Residue replacements in a nanobody against a lipocalin-like protein

The starting design is a 113-residue nanobody (VHH) that rests its CDR1 and CDR3 loops against the strands and loops of a lipocalin-like domain-containing protein from an Acidobacteriota bacterium. Every structure and outcome here comes from computer prediction, without laboratory measurement.

Target sequence: MLAMSVVPSSVRAACTNHTGAGTWGFSTSGSIPAIGAVAATGIFTQDVSGKITGKQTRSLNGDIADETFTGTGTINPDCTGTATIQVFESGVLVRTTTLNVVYDDGGREARAVFTSLVLADGTSLPTIITFEARRVFPKKSD

Starting binder sequence: DVQLQASGGGSVQAGGSLRLSCVASQNIPSFYPPGWYRQVPGSQRERVALIKGDRTEYAGSVEGRFTISRDNAKNSIYLQMNNLKPEDSAVYYCRAGVFRFYWGQGTQVTVSS

Modelled complex:
Amino acid sequence: MLAMSVVPSSVRAACTNHTGAGTWGFSTSGSIPAIGAVAATGIFTQDVSGKITGKQTRSLNGDIADETFTGTGTINPDCTGTATIQVFESGVLVRTTTLNVVYDDGGREARAVFTSLVLADGTSLPTIITFEARRVFPKKSD
Amino acid sequence: DVQLQASGGGSVQAGGSLRLSCVASQNIPSFYPPGWYRQVPGSQRERVALIKGDRTEYAGSVEGRFTISRDNAKNSIYLQMNNLKPEDSAVYYCRAGVFRFYWGQGTQVTVSS
């Protein structure tokens, strides 16, 4: 732990929606037990309001597709957060996912687990999928 | 396009039986959840039967008379329809896909009194 010096709580680092703003590269991996193994890699932007847009290449048991997505994220002061993402293939909504996220390394990295996956017809699928992201262009120190 | 081949329709007297088959050009994960749907002219397409994990779900009007099954090795799903009634007359469809859903051509079932 750090030295005995006390830093006033007003200078304590905390996360805000600015923590997530920027351009991120990411990967996901895991499985949808009822279907099979999944992985993806891609890029997205998040703005200061929490709006998310991006694209990815995903593999579902080796079946490759390009997808786009939009969504929203919320970041708590303790650097946890949530996201809701709508995923599209060829412009058609194919699923909605939710994630619980943690931001770390001064906001340069994020980790998550999927908390839900709902198909376009409303069918919910259990998932075991993790997500890791790093800034494409690292933020400067505050 | 995903190629779906639904077959087994036809004309039958009330009380009779038919077995529908649907083959997809993709692997069996292409059918999730595996299901049969039907539509009469002027109405919305209705769900008839699904396999959802270890369970099957049926529309109330067909429960006890229809049985859905799958054969992963043949990338196929089936609908056994027993004790058919005139109100079962419709075009029957299967659906392929996991994330993106595709509908093939249907197969006509006509049940006469």

Residues are numbered sequentially along each chain, not by an antibody scheme. In the binder's CDR3, Phe99 lies in a largely hydrophobic patch, flanked by Val98 and Phe101, while Arg95 forms a salt bridge with target Asp121. CDR1 meets the target through Tyr32 and Pro33. Each variant is made from the best design so far, called the parent.

1. G53R and F101Q replace Gly53 in CDR2, which has no lasting target contact, and Phe101, which lies against target Leu119 and Asp121. Compared with the parent, the pair produces looser predicted binding. The variant cannot be placed reliably on the target. Glutamine may cover Leu119 less well than a ring, or arginine may be too bulky for the glycine's place.

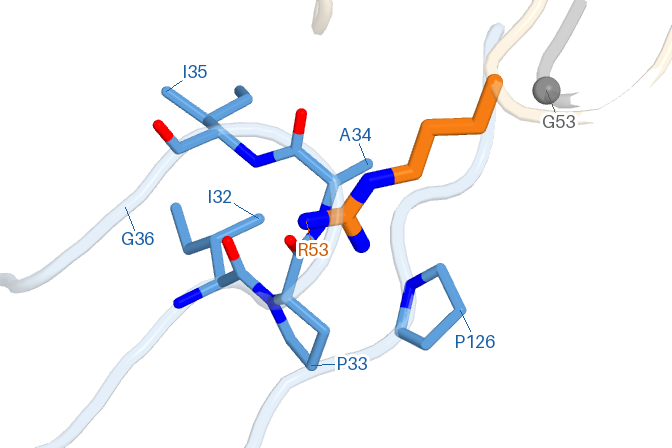
G53R laid onto the parent's pose, with the old residue gray, the new side chain orange and target residues, including Ala34 and Ile35, blue. Only one of the repeated predictions is pictured each time, with dashes for its possible hydrogen bonds; the discussion ignores those that don't recur across predictions.

2. V98I enlarges a valine touching target Ile35 and Leu60, and F101A removes the ring beside target Leu119 and Asp121. The variant's predicted binding underperforms the parent's. Its position is uncertain. Loss of the Phe101 ring, shared with the first variant, is a plausible cause, though isoleucine could also crowd its neighbors.

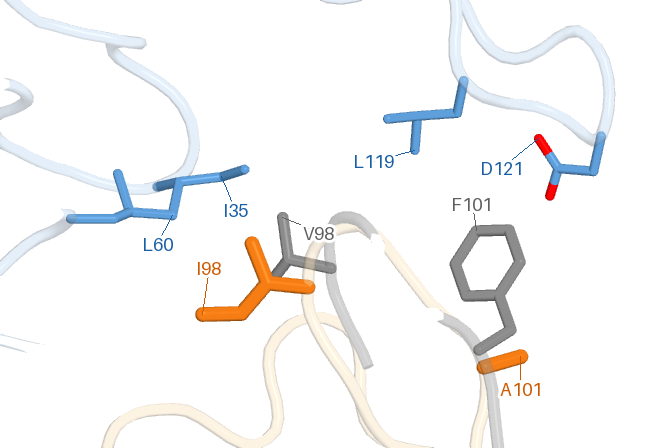
V98I and F101A with target Ile35, Leu60, Leu119 and Asp121.

3. Consider Y32I with R100D. Binder Tyr32 rests on target Ala34, Ile35 and Leu125, while Arg100 grazes target Glu89, Ser90 and Val94. The pair is predicted to hurt binding greatly. No dependable arrangement emerges, but losing an aromatic surface and bringing a negative charge near Glu89 could both be costly.

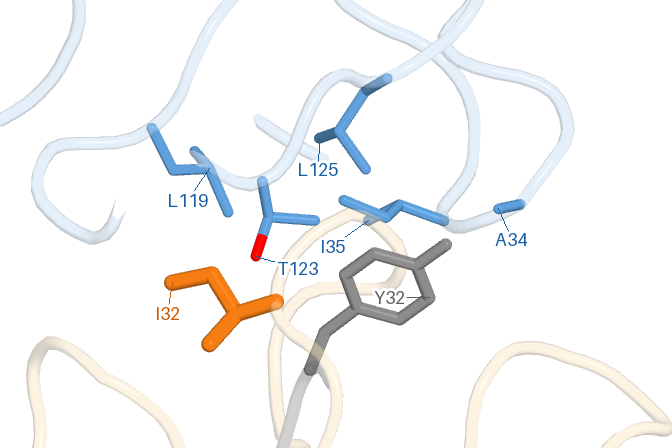
Y32I laid onto the parent's pose, with target Ala34, Ile35 and Leu125.

4. F99N and R100S put small polar residues into CDR3. Phe99 contacts target Ile32, Arg58, Leu60, Val94, Arg95, Leu117 and Leu119, with binder Arg100 at the edge of this patch. The replacements produce looser predicted binding than the parent's. The new contacts are unresolved, though asparagine probably suits these greasy surroundings poorly.

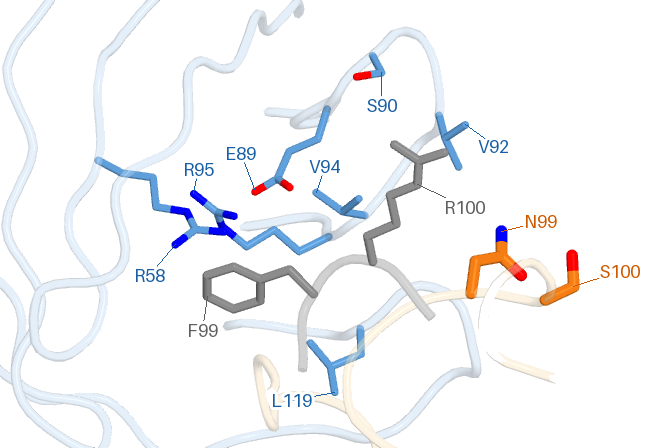
F99N and R100S laid onto the parent's pose, with target Arg58, Glu89, Val94 and Leu119.

5. F99I and R100I put isoleucine at the same central and edge positions. This variant also underperforms the parent in predicted binding, and its placement is unclear. Hydrophobic character alone may be insufficient at position 99, where a branched chain cannot mimic a flat ring, but the loss of Arg100 may contribute.

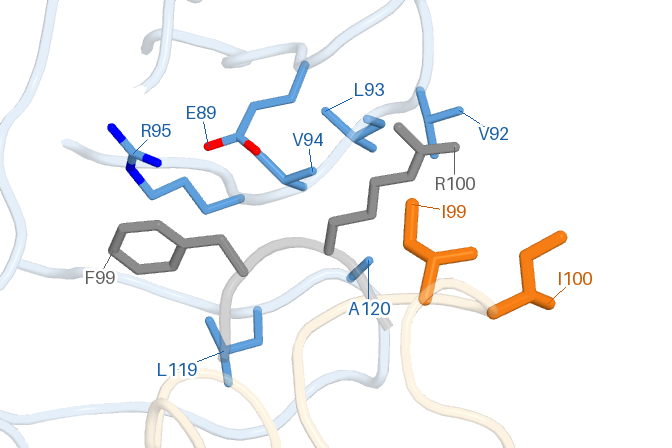
F99I and R100I laid onto the parent's pose, with target Glu89, Val94, Arg95 and Leu119.

6. Take P33F with K52Q. Binder Pro33 touches target Thr123, and Lys52 in CDR2 has no regular partner. Together the replacements help predicted binding, and this variant becomes the parent. Phe33 lies against target Ile35, Leu119 and Leu125, while binder Tyr32 gives up Leu125. Gln52 only brushes target Thr123 and Leu125. A ring spanning these aliphatic side chains is a likely benefit, although neither replacement is tested alone.

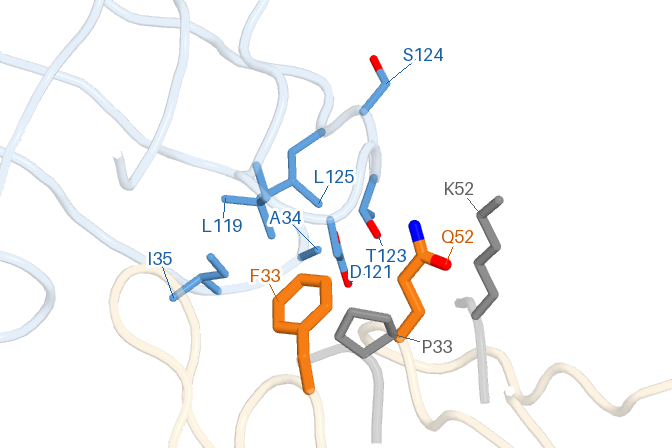
P33F and K52Q with target Ile35, Leu119, Thr123 and Leu125.

7. S30L and F31Y alter CDR1 residues that make no consistent contact with the target. They produce predicted binding about equivalent to that of the parent, which is retained. Neither Leu30 nor Tyr31 engages the target steadily, which probably explains why little changes.

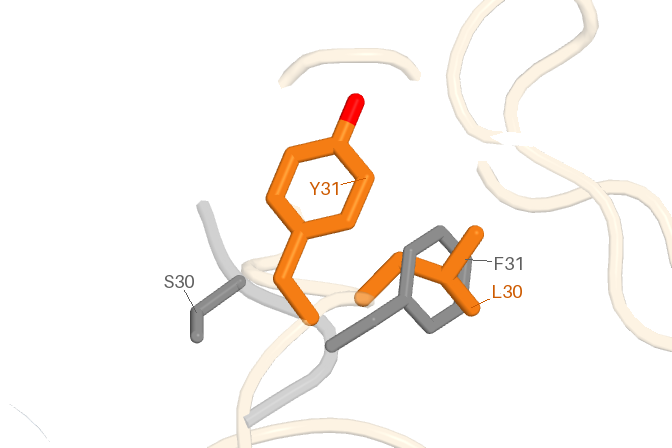
S30L and F31Y, with no target residue near enough to be drawn.

8. F33Y adds a hydroxyl to the ring on target Ile35, Leu119 and Leu125, and R100K shortens the side chain skimming target Glu89, Ser90 and Val94. The variant's predicted binding falls short of the parent's. Tyr33 touches target Thr123 instead, Lys100 still skims Glu89 and Val94, and binder Phe99 picks up target Leu117. The hydroxyl may be unwelcome in the nonpolar site, though lysine could share the cost.

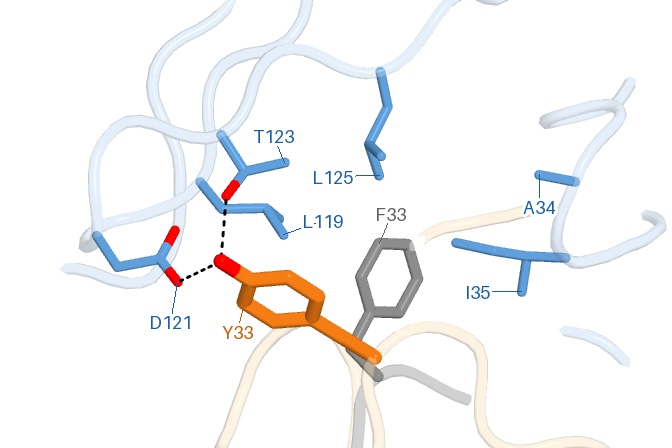
F33Y with target Ile35, Leu119, Thr123 and Leu125.

9. Consider F33I with F99W, which change the binder's ring on target Ile35, Leu119 and Leu125 and its ring in the patch around target Leu60 and Val94. The pair hurts predicted binding. Ile33 no longer reaches Leu119, while Trp99 gains target Ile35, Glu89 and Leu117 but loses Arg58. Binder Phe31, Tyr37 and Phe101 also gain contacts, with target Ile35, Asp121 and Leu119 respectively. The contacts alone do not explain the decline.

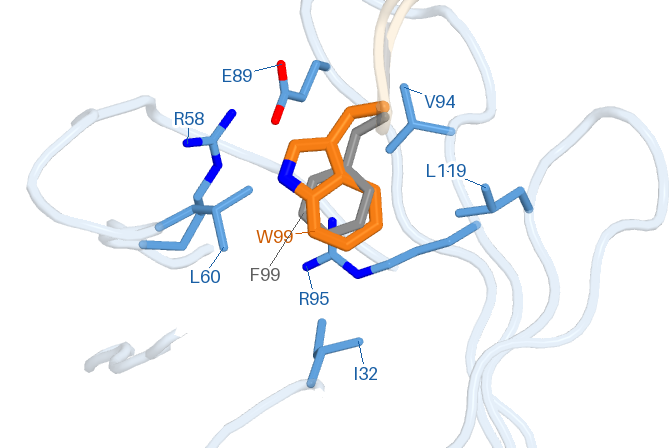
F99W with target Ile32, Arg58, Leu60, Val94 and Leu119.

10. P29F replaces a proline lightly touching target Asp63, and Y32V replaces a tyrosine resting on target Ile35. They produce much looser predicted binding than the parent's. With no trustworthy model of the complex, one can only suggest that CDR1 depends on the proline's rigidity, the tyrosine's bulk, or both.

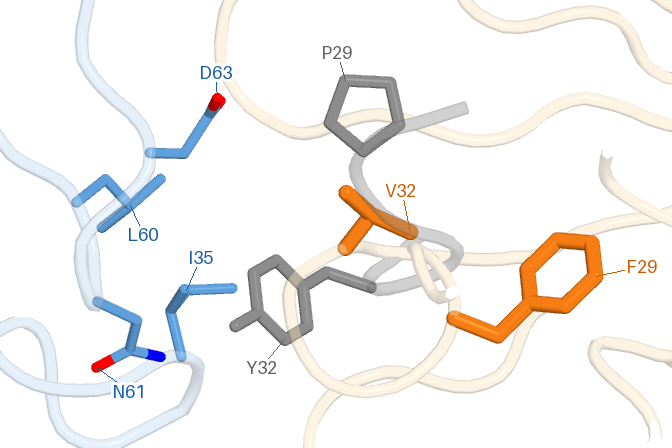
P29F and Y32V with target Ile35, Leu60, Asn61 and Asp63.

11. F31Y and P34M change binder Phe31 and Pro34, neither of which touches the target steadily. The variant's predicted binding far outperforms the parent's, and both replacements are carried forward. Tyr31 now lies against target Ile35, Leu60 and Asn61, while Met34 has no steady contact. Binder Gln52 gains a hydrogen bond to the backbone of target Ala34, Phe99 reaches target Ile35, and Phe101 leaves target Asp121. Because F31Y brings no gain alongside S30L, replacing the proline may be what lets the loop present its tyrosine to the target.

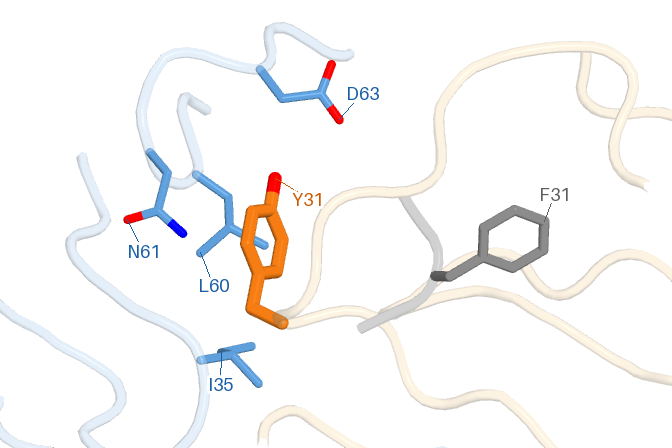
F31Y, with the earlier binder laid onto the new pose, beside target Ile35, Leu60, Asn61 and Asp63.

12. Take Y31L with F99V. Binder Tyr31 covers target Ile35, Leu60 and Asn61, and Phe99 spans the neighboring patch from Ile35 to Val94. The pair hurts predicted binding severely, and no reliable placement is found. Smaller aliphatic side chains probably cannot cover the surface that the rings share.

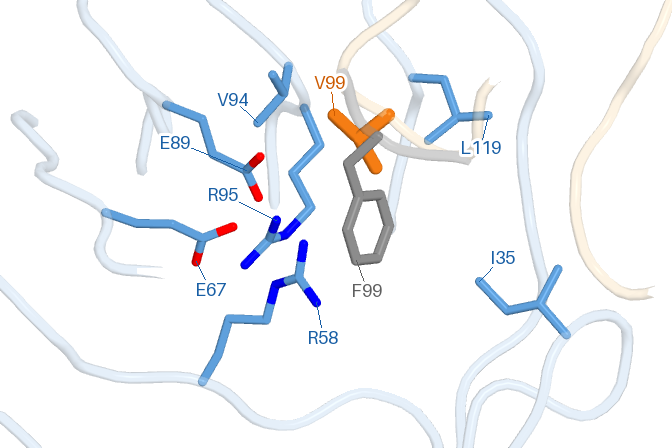
F99V laid onto the parent's pose, with target Ile35, Arg58, Val94 and Leu119.

13. R95K changes the binder's salt-bridge partner for target Asp121, and F99I changes the ring in the central patch. They produce far looser predicted binding than the parent's, with the new contacts left undetermined. Lysine keeps the charge but lacks arginine's reach and forked hydrogen-bonding tip, which may add to the cost of losing the ring.

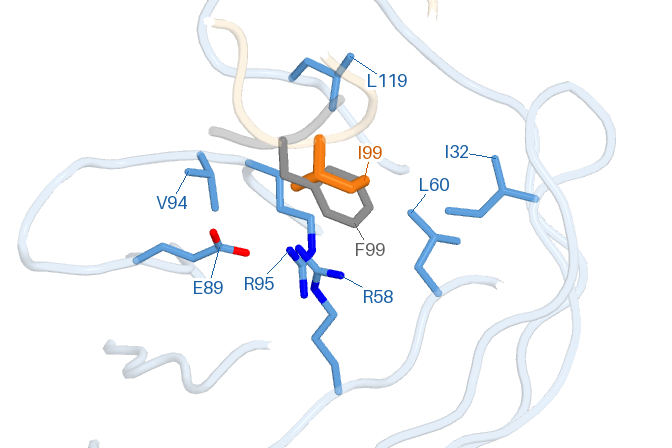
F99I with target Ile32, Arg58, Leu60, Val94 and Leu119.

14. Y31F removes the hydroxyl from the ring on target Ile35, Leu60 and Asn61, and F99L puts leucine in the central patch. The variant underperforms the parent in predicted binding. Phe31 keeps the tyrosine's partners, but Leu99 retains only target Leu60 and Arg95, and binder Phe33 loses target Leu125. Binder Tyr32 gains a hydrogen bond to target Asp63, and Arg100 settles against target Val94. These gains apparently cannot offset a poorly filled patch or the missing hydroxyl.

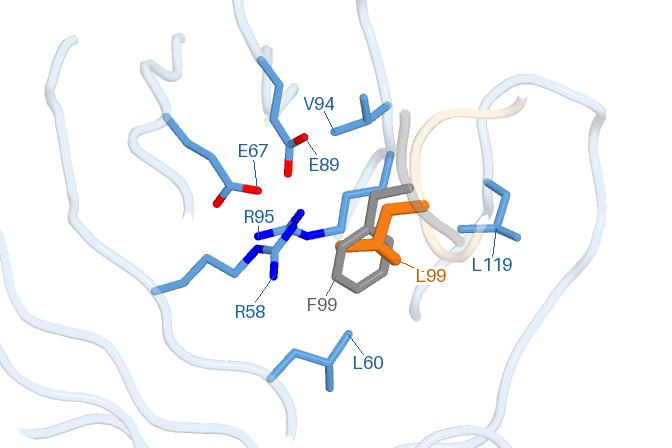
F99L with target Arg58, Leu60, Val94, Arg95 and Leu119.

15. Consider Y31I with V98L. Both original residues touch target Ile35 and Leu60, and Tyr31 also meets target Asn61. The pair is predicted to hurt binding greatly. The binder shifts, with Ile31 disengaged and Leu98 on target Ile35 and Leu119. Binder Gln52 loses its hydrogen bond, and Phe99 loses Ile35. Both new residues are hydrophobic, so side-chain shape seems to matter here.

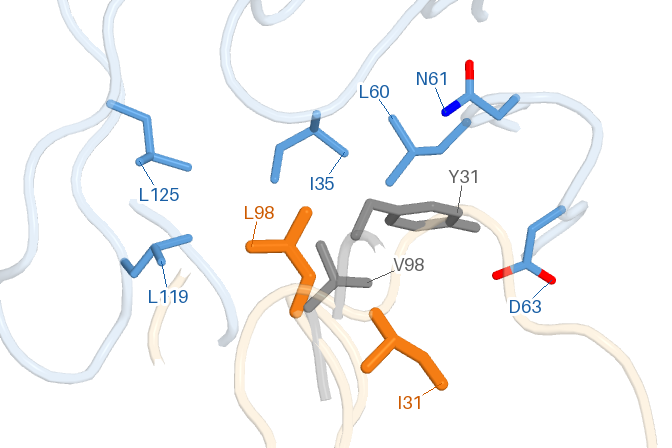
Y31I and V98L with target Ile35, Leu60, Asn61 and Leu119.

16. Y31L replaces the ring on target Ile35, Leu60 and Asn61, and R95M removes the binder's charge opposite target Asp121. They produce much looser predicted binding than the parent's. Leu31 misses Leu60, Met95 finds no steady partner, and binder Phe33 and Phe99 lose target Leu125 and Ile35 respectively. Binder Arg47 pairs with Asp121 and hydrogen-bonds to target Thr123, while binder Tyr37 hydrogen-bonds to Asp121. This substitute network appears not to make up for the original bridge and packing.

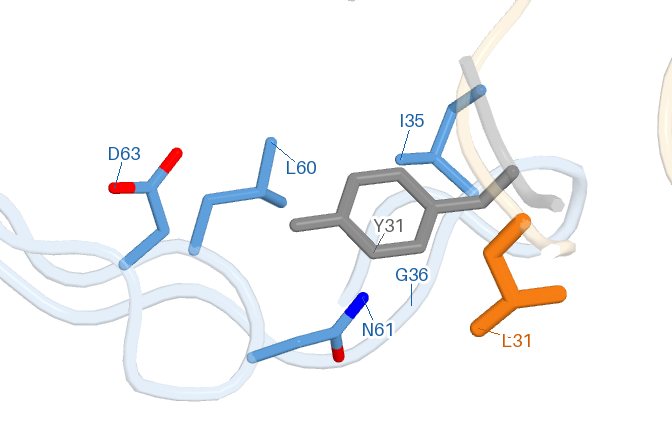
Y31L with target Ile35, Leu60, Asn61 and Asp63.

17. Y31F again trims the tyrosine beside target Asn61, and Q52H replaces the glutamine bonded to the backbone of target Ala34. The variant's predicted binding falls far below the parent's. The binder moves, and neither new residue holds a contact. Binder Tyr32 takes up target Ala34, Ile35 and Leu125, Phe33 loses the latter two, and the salt bridge to target Asp121 breaks. Histidine's rigid ring may be unable to reproduce the glutamine's bond.

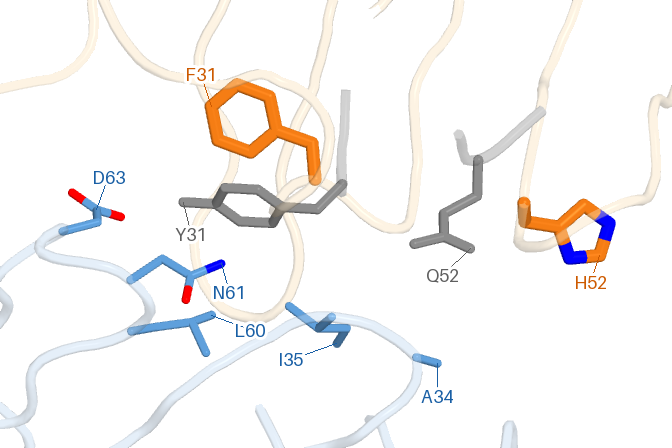
Y31F and Q52H with target Ala34, Ile35, Leu60 and Asn61.

18. Take Y31F with Q52N, which trims the same tyrosine and shortens the side chain bonded to target Ala34. The pair hurts predicted binding. Phe31 keeps target Ile35, Leu60 and Asn61, but Asn52 merely grazes Ala34, and binder Phe33 and Phe99 lose target Leu125 and Ile35 respectively. Asparagine is probably too short for the hydrogen bond, although a role for the lost hydroxyl cannot be excluded.

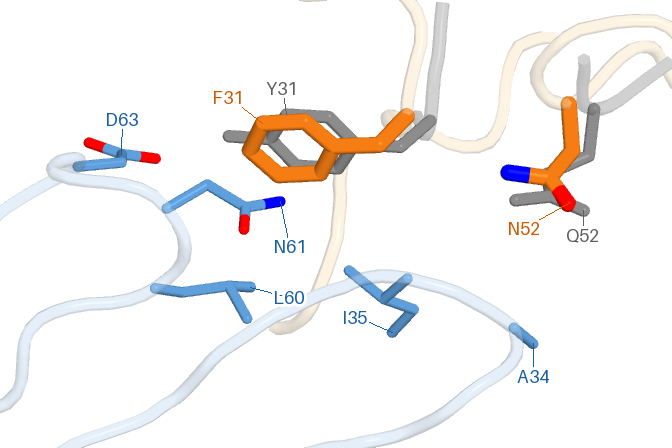
Y31F and Q52N with target Ala34, Ile35, Leu60 and Asn61.

The best design overall is variant 11, which carries F31Y, P33F, P34M and K52Q. Its predicted binding is far better than the starting design's, and its interface is modelled with moderate confidence.

Final binder sequence: DVQLQASGGGSVQAGGSLRLSCVASQNIPSYYFMGWYRQVPGSQRERVALIQGDRTEYAGSVEGRFTISRDNAKNSIYLQMNNLKPEDSAVYYCRAGVFRFYWGQGTQVTVSS

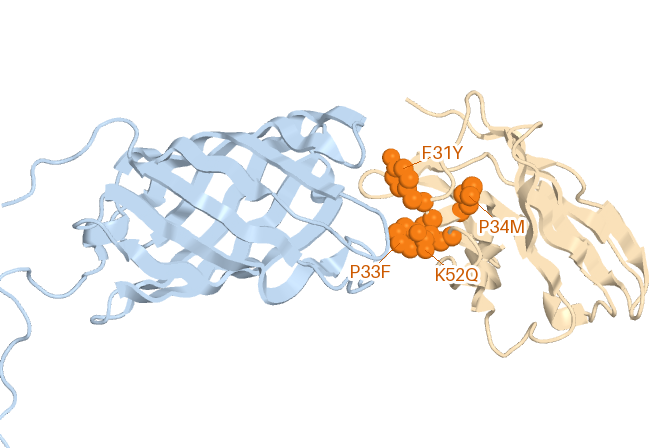
The whole final complex, with the target pale blue, the binder pale orange and the side chains that differ from the start as orange spheres.

Against this target, the predictions favor aromatic rings spread over the hydrophobic surface formed by its Ile35, Leu60, Val94, Leu119 and Leu125. In the binder, Phe99 occupies the center beside a compact Val98, Phe33 covers the Leu125 side, and Tyr31 covers the Leu60 side when position 34 is methionine rather than proline. They also favor polar side chains with enough reach: binder Arg95 for target Asp121, and binder Gln52 for the backbone of target Ala34. At the rim, binder Arg100 rests on target Val92.

Since the replacements all come in pairs, preferences at single positions remain inferences. With that limit, the predictions disfavor aliphatic replacements for the binder's rings at 31, 32, 33 and 99, tyrosine at 33, tryptophan or asparagine at 99, histidine or asparagine at 52, and loss of its Arg95, Arg100 or Phe101.